# A nanobody against chloramphenicol phosphotransferase

The target is chloramphenicol phosphotransferase from Rhizobium leguminosarum, possibly a single domain of it. The site spans two helical stretches and an adjoining loop, with acidic side chains set among glutamines and small residues. The binder is a 124-residue nanobody. All structures and effects here come from a structural model and have not been verified by experiment.

Target sequence: MGVRIVLIGFPGVGKLTIAKELSAMVSAKIVDNHWVNNPILRLLDEDGTAPLPKGIWEFTGPVRQTVLDAITAYAPSANFIFTHAGLEGDERSLRTFQQIAGAAEGCDAVLVPVRLL

Starting nanobody: QVQLQESGGGLVQAGGSLKLSCTASGLISIIRRMGWFRQIARKKREFVASIFAISGKTNYLDSVKGRFIISRDDAKNTLYLQMNSLKPEDTAVYYCAAARYYLNPYNPDDYDYWGQGTQVTVSS

Backbone model:
Amino acid sequence: MGVRIVLIGFPGVGKLTIAKELSAMVSAKIVDNHWVNNPILRLLDEDGTAPLPKGIWEFTGPVRQTVLDAITAYAPSANFIFTHAGLEGDERSLRTFQQIAGAAEGCDAVLVPVRLL
Amino acid sequence: QVQLQESGGGLVQAGGSLKLSCTASGLISIIRRMGWFRQIARKKREFVASIFAISGKTNYLDSVKGRFIISRDDAKNTLYLQMNSLKPEDTAVYYCAAARYYLNPYNPDDYDYWGQGTQVTVSS
Repeated sequence: MGVRIVLIGFPGVGKLTIAKELSAMVSAKIVDNHWVNNPILRLLDEDGTAPLPKGIWEFTGPVRQTVLDAITAYAPSANFIFTHAGLEGDERSLRTFQQIAGAAEGCDAVLVPVRLL
Repeated sequence: QVQLQESGGGLVQAGGSLKLSCTASGLISIIRRMGWFRQIARKKREFVASIFAISGKTNYLDSVKGRFIISRDDAKNTLYLQMNSLKPEDTAVYYCAAARYYLNPYNPDDYDYWGQGTQVTVSS
């Protein structure tokens, strides 16, 4: 039975730093949300500061799905740490969390959401 | 992009069995979850069972667990629902559904594609 830790917090709160510490403690691999998003976003923005068309986010979901498919197929019982912005009231942020949670259910993995303040 | 076609419904006596089929066609490689829902009259569609495409993990409505078996044949792109020990309360239109994403398996709004439905009537 694998664990799926989801570190939730705003940019700059230290999500990746904490993920690296947890990864060592629980023998988990990190899936940084930037790994999923940047193949799409960096087509329009070199450093993450430019405004992006709102429709671009419909392309990041399929990339995340592919990563989750690979975990489901080849490492369903392994431990993973996901990073997530978790914007309150944001529909895309909620659907991202739900996508990760649904994949965890498909693996019989334990979902552990952790909000960083 | 994906079409679903149900078959196998009909009239059966209580305690009997039926096997529903759902054949998928089109761009089926994008499907990650399939399921069965049922609907009585104008009520909301009720979750019955689901199966994950990659892991094969199944989920069931509590009242059908142990009586219904969801399965699939990937070579035929067909989803099945074996319904055993049928009760009059199982009478409904049964719908096949498919989803592109690993969202909530119990929520019909998270399924992207739907069949036309097949009637199952269980007489006492």

Residues are numbered sequentially along each chain, without an antibody numbering scheme. Every mutation is in the binder, and each mutant is built on and compared with the incumbent, the best design so far.

## Contacts across the three CDR loops

The binder's Arg33, in CDR1, only grazes the target's Gly102. What happens to binding with R33Q?

Predicted binding decreases. The model cannot place this mutant with confidence, and so slight a contact does not explain the loss.

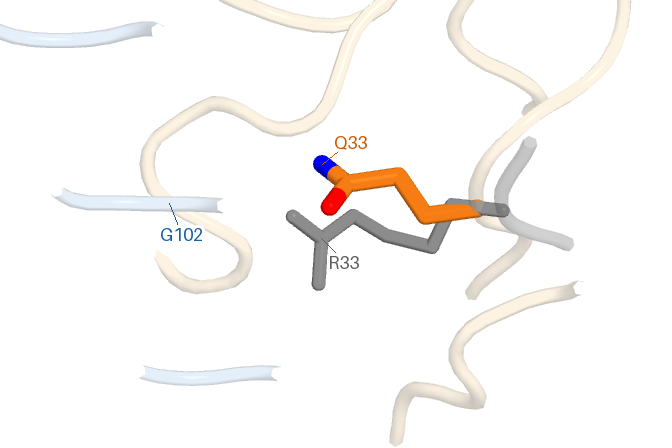
R33Q near the target's Gly102, with the old side chain gray, the new one orange and target residues blue. Here and below, any dashes link polar atoms that lie close in one sampled model; the discussion ignores those that don't recur across predictions.

In CDR2, Lys57 forms a salt bridge with the target's Asp108, packs against it and Gly106, and hydrogen-bonds to the backbone of Glu105. Is K57N a gain or a loss?

Seemingly a loss, by prediction, with no reliable pose. Asparagine is shorter and neutral, so it probably lacks the reach and charge that suit this acidic patch.

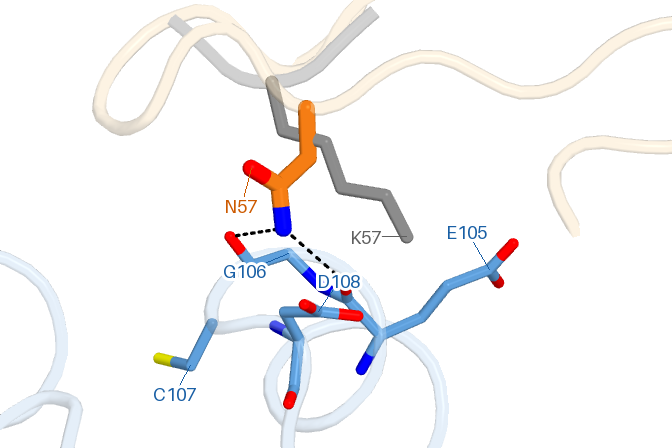
K57N with the target's Glu105, Gly106, Cys107 and Asp108.

Leu103, in CDR3, rests against the target's Gln98 and Gln99. How does L103Q affect affinity?

Computed affinity decreases, and the docking becomes uncertain. A flexible polar side chain may be costly to confine here, even beside other glutamines.

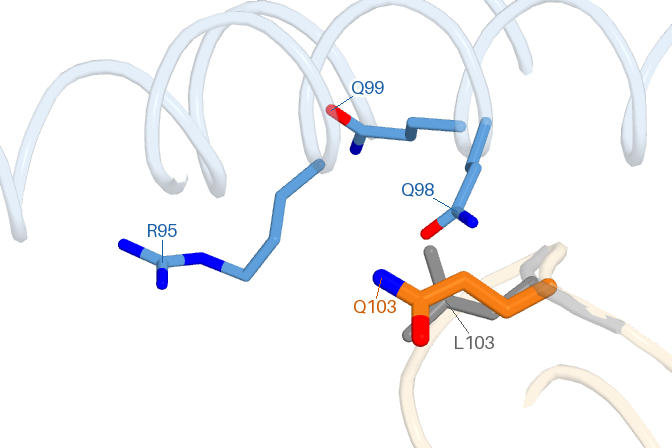
L103Q with the target's Arg95, Gln98 and Gln99.

The binder's Asn59 hydrogen-bonds to the target's Glu105, while Arg100 just brushes the target's Gln65. Is binding lower or higher after N59H+R100D?

Much lower, the model predicts, and no pose is dependable. Turning a positive charge negative may be unfavorable near the target's acidic residues, but the histidine could also contribute.

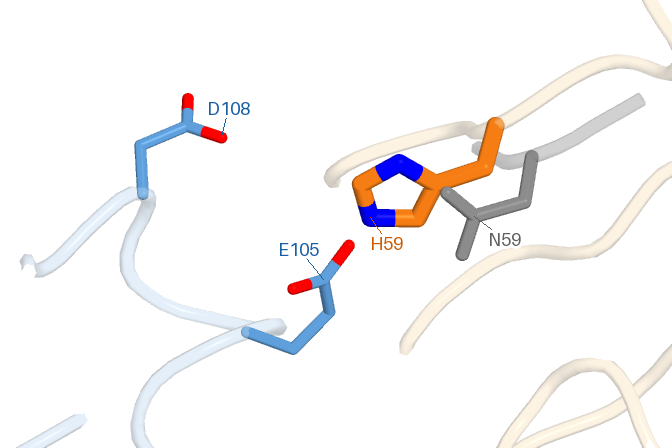
N59H with the target's Glu105 and Asp108.

Say we engineer Y101F+L103E, changing the tyrosine that lies against the target's Gln65 and the leucine against Gln98 and Gln99. Gain, loss or no real change?

A predicted loss, with the new contacts unresolved. Partly burying glutamate's charge could be costly, though its effect cannot be separated from removing the tyrosine hydroxyl.

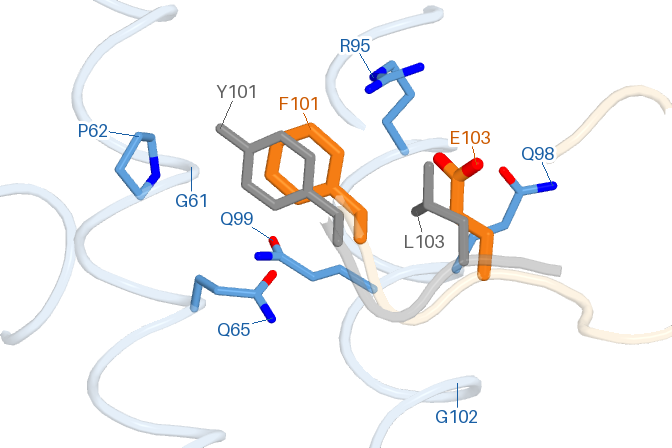
Y101F+L103E with the target's Gly61, Pro62, Gln65, Arg95, Gln98, Gln99 and Gly102.

The binder's Lys57 pairs with the target's Asp108, and both it and Tyr106 hydrogen-bond to the target's Glu105. Does K57H+Y106K make the association less stable?

Yes, the modelled association is less stable, and its geometry is unclear. Histidine is mostly neutral, and a lysine at 106 apparently cannot make up for the one removed.

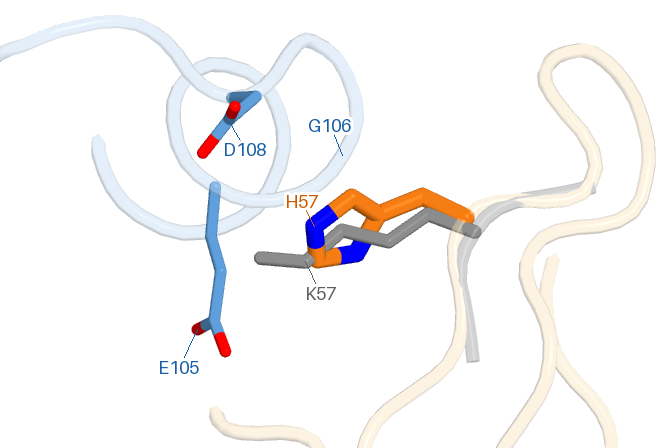
K57H with the target's Glu105, Gly106 and Asp108.

Ser55 hydrogen-bonds to the backbone of the target's Gly106, and Tyr101 leans on the target's Gln65. What happens with S55P+Y101S?

Predicted binding drops sharply, leaving no convincing pose. Proline cannot donate a hydrogen bond and constrains the loop, while serine offers little of a ring's packing surface. Either could be responsible.

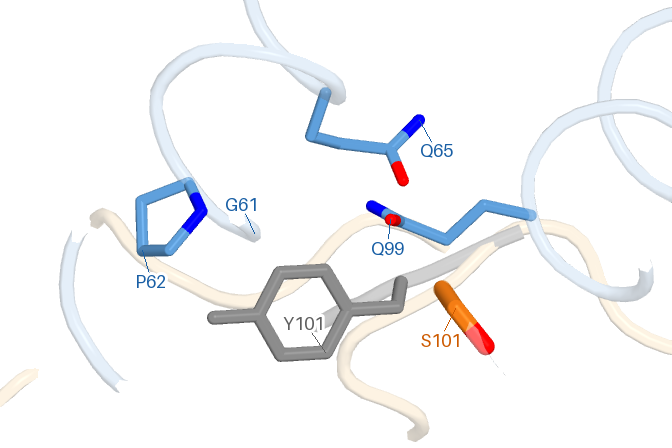
Y101S with the target's Gly61, Pro62, Gln65 and Gln99.

Ile54 packs against the target's Asp69, Thr72 and Ala73, and Lys57 makes the salt bridge to Asp108. Would you call I54K+K57H a gain or a loss?

The prediction is a loss, without a trustworthy placement. Lysine at 54 might reach Asp69, but it probably fits the small neighboring residues less well than isoleucine. Once again, Lys57 is missing too.

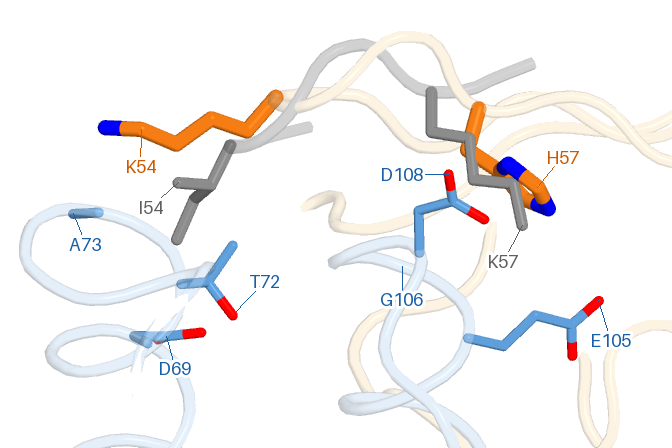
I54K+K57H with the target's Asp69, Thr72, Ala73, Glu105, Gly106 and Asp108.

The binder's Asn59 and Tyr106 each hydrogen-bond to the target's Glu105. What does N59F+Y106L do to affinity?

Expected affinity falls, and the model settles on no clear arrangement. Neither new side chain can hydrogen-bond, so the carboxylate may be left poorly solvated beside nonpolar groups.

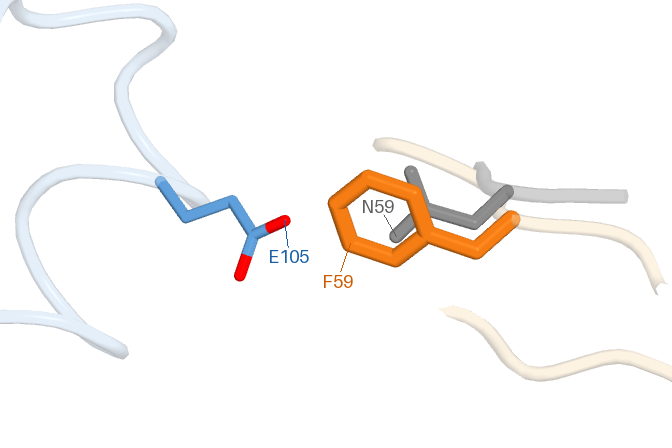
N59F beside the target's Glu105.

Arg100 has only a glancing contact with the target's Gln65, while Leu103 sits against Gln98 and Gln99. Is binding lower or higher after R100A+L103I?

Far lower in the prediction, with the pose in doubt. Both mutants lacking Arg100 fare very badly, suggesting a role in charge or loop shape, though neither isolates it. Isoleucine's branching near the backbone might also strain the loop.

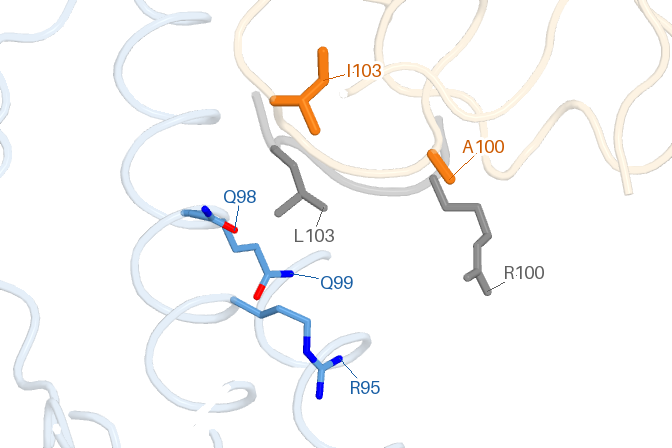
R100A+L103I with the target's Arg95, Gln98 and Gln99.

Suppose we introduce I54Y+Y101G, replacing the isoleucine against the target's Asp69, Thr72 and Ala73 and the ring against Gln65. Gain, loss or no real change?

A large computed loss, and no secure pose. Tyrosine may be too bulky at 54, while glycine at 101 removes the packing surface and loosens the backbone.

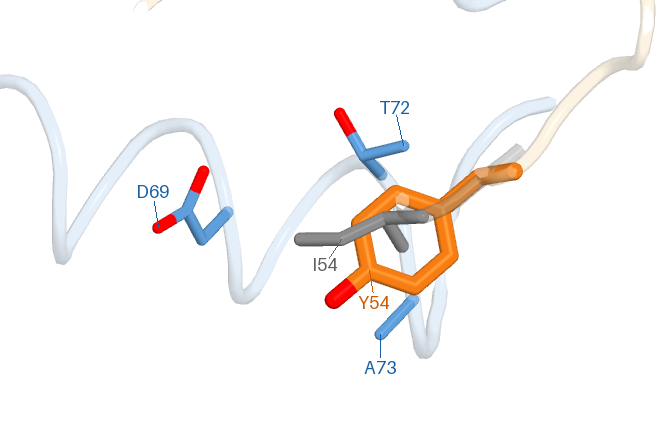
I54Y with the target's Asp69, Thr72 and Ala73.

## CDR2 along the end of the helix

The binder's Phe52 lies over the target's Glu105 and Gly106. Does F52L make the association less stable?

Yes, predicted stability falls, and the binder's position becomes uncertain. Glycine leaves the helix backbone exposed, and a flat ring probably covers it better than a branched leucine.

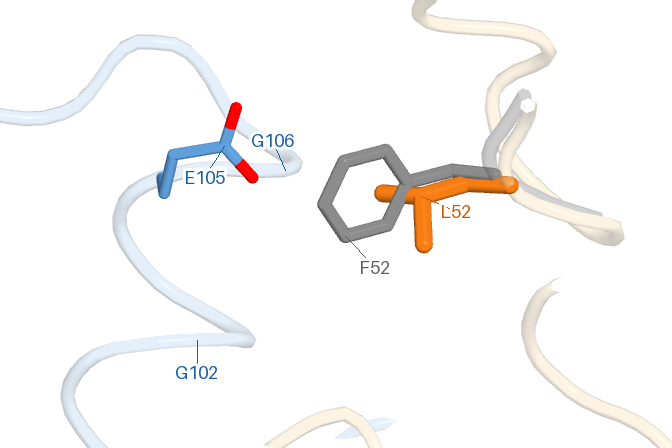
F52L with the target's Gly102, Glu105 and Gly106.

F52Y+A99G changes that same ring over Glu105 and Gly106, along with a CDR3 alanine that has no steady target contact. What happens to binding?

Predicted binding stays about where it was, so the starting design remains the incumbent. Tyr52 packs on the target's Gly106 and hydrogen-bonds to the backbone of Gly102, while Gly99 makes no lasting contact. The binder's Lys57 gains a salt bridge to Glu105, and its Tyr102 a backbone hydrogen bond to Gln65. However, its Arg32 stops packing on Gln65 and its Pro105 on Glu105. These changes may roughly cancel.

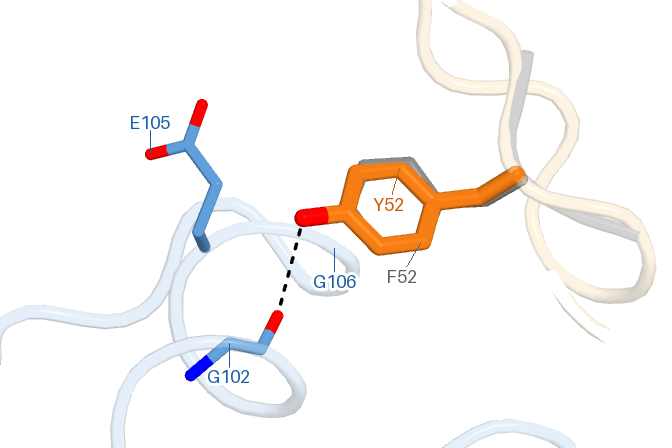
F52Y with the target's Gly102, Glu105 and Gly106.

Arg33 skims the target's Gly102, and Ser55 hydrogen-bonds to the backbone of Gly106. Is R33Y+S55T a gain or a loss?

Seemingly a gain, according to the model, and this mutant becomes the incumbent. Thr55 keeps the hydrogen bond, and Tyr33 has no steady target contact. The binder's Lys57 adds a salt bridge to Glu105 and its Arg100 a backbone hydrogen bond to Gln65, while Leu103 loses touch with Gln99. Threonine may steady CDR2, but neither mutation can be credited alone. Evidently arginine is not required at 33.

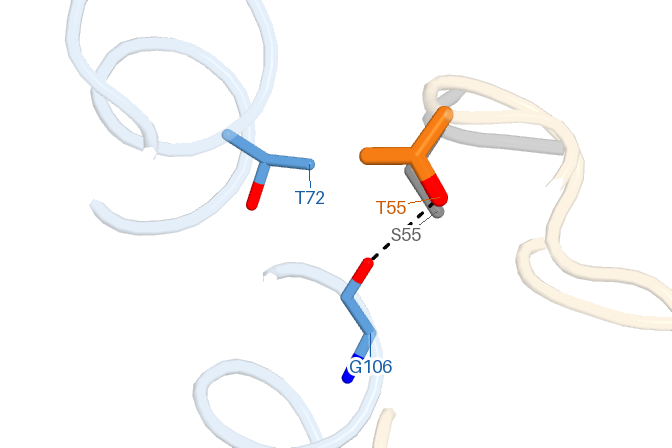
S55T with the target's Thr72 and Gly106.

## CDR3 and the residues behind the interface

In the incumbent, Leu103 packs only against the target's Gln98. How does L103G affect affinity?

Predicted affinity increases, and the mutation is carried forward. Gly103 makes only faint contact with the target's Gln98 and Gly102. The binder's Tyr101 now also packs on Pro62, while Arg100 loses its backbone hydrogen bond to Gln65. Removing the side chain may let CDR3 settle more comfortably, which fits the poor results with glutamine, glutamate and isoleucine here.

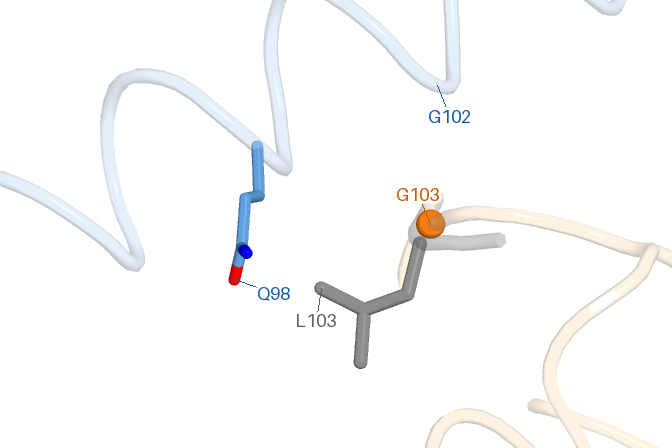
L103G with the target's Gln98 and Gly102.

Neither Tyr33 nor Ala53 of the binder touches the target consistently. Is binding lower or higher after Y33M+A53V?

Higher, as modelled, and both mutations join the incumbent. Neither new residue makes a steady target contact, and Asn59 loses its hydrogen bond to the target's Glu105, so the contacts do not explain the gain. Better packing within the nanobody is one possibility.

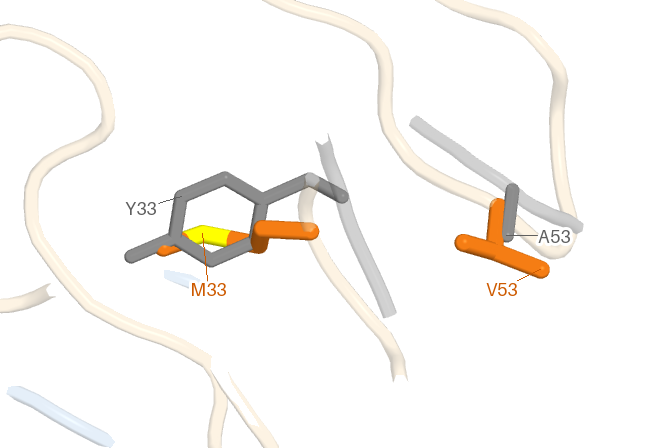
Y33M+A53V, with no target residue close enough to be drawn.

Say we make I30S+G103L, changing a CDR1 isoleucine with no steady target contact and the glycine that grazes the target's Gln98 and Gly102. Gain, loss or no real change?

A large predicted loss. Ser30 has no steady contact either, but Leu103 packs on Gln98 and Gln99 again. The binder's Arg100 recovers its backbone hydrogen bond to Gln65, and Tyr106 its hydrogen bond to Glu105, which the incumbent lacks. More contacts need not mean a better design. Restoring leucine probably undoes the earlier gain, and losing Ile30 may also unsettle CDR1.

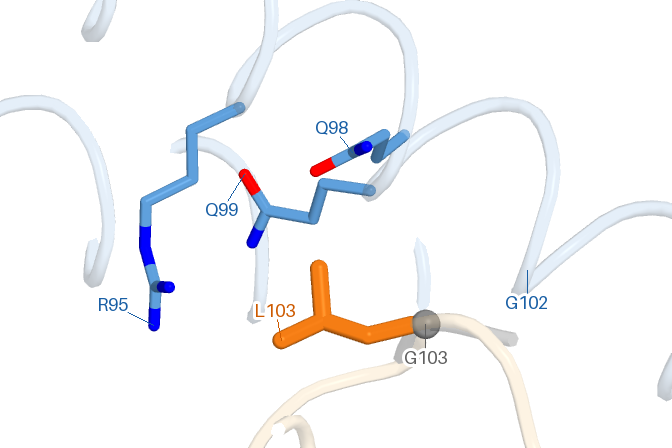
G103L with the target's Arg95, Gln98, Gln99 and Gly102.

The binder's Asn104 and Pro108, both in CDR3, have no lasting contact with the target. Does N104S+P108A make the association less stable?

No, computed stability is about the same, and the incumbent stays. Both new residues remain off the interface, which may explain the tolerance. Tyr106 regains its hydrogen bond to the target's Glu105 without apparent benefit.

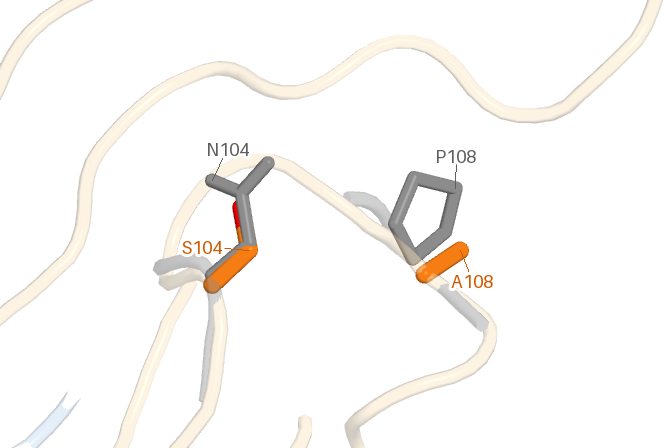
N104S+P108A, with no target residue near enough to be shown.

## What this target wants from a binder

The best design is the starting nanobody with R33M+A53V+S55T+L103G. It is predicted to bind far better than the start, although confidence in its modelled interface is only moderate.

Final nanobody: QVQLQESGGGLVQAGGSLKLSCTASGLISIIRMMGWFRQIARKKREFVASIFVITGKTNYLDSVKGRFIISRDDAKNTLYLQMNSLKPEDTAVYYCAAARYYGNPYNPDDYDYWGQGTQVTVSS

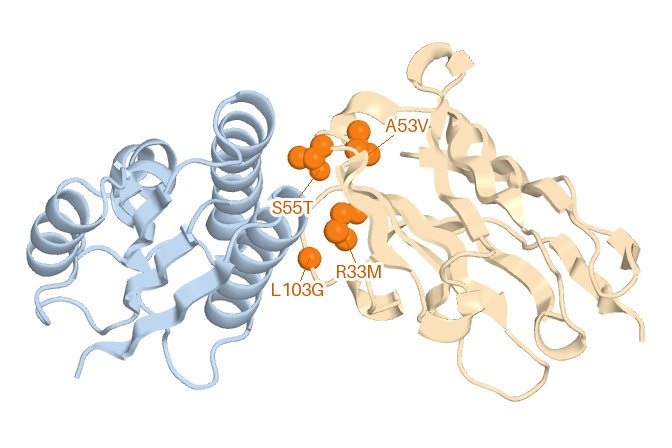
The final complex, with the target pale blue, the binder pale orange and side chains that differ from the start as orange spheres.

The predictions favor positive charges facing the target's acidic residues: Lys57 between Glu105 and Asp108, and Arg32 against Asp69. They also favor rings against the helices. The binder's Phe52 covers Glu105 and Gly106, and its Tyr101 covers Gly61, Pro62 and Gln65. Its Tyr102 hydrogen-bonds to Gln65 and Asp69 and packs on Leu68, Gly102 and Ala103. Arg32 and Tyr102 are never mutated, so their importance is inferred from contacts alone.

Around these, the model favors compact, nonpolar Ile54 against the target's Asp69, Thr72 and Ala73, a small hydroxyl side chain at 55 for the backbone of Gly106, and glycine at 103. The binder's Pro105 adds packing on Glu105. Met33 and Val53 help as a pair, apparently indirectly, while the hydrogen bonds from Asn59 and Tyr106 seem dispensable.

The predictions argue against removing the charge at 57, giving up the ring at 52 or putting bulk at 103. With less certainty, since these changes come only in pairs, they also discourage replacing Arg100, shrinking Tyr101, putting proline at 55, placing a charged or bulky residue at 54, or making both 59 and 106 nonpolar.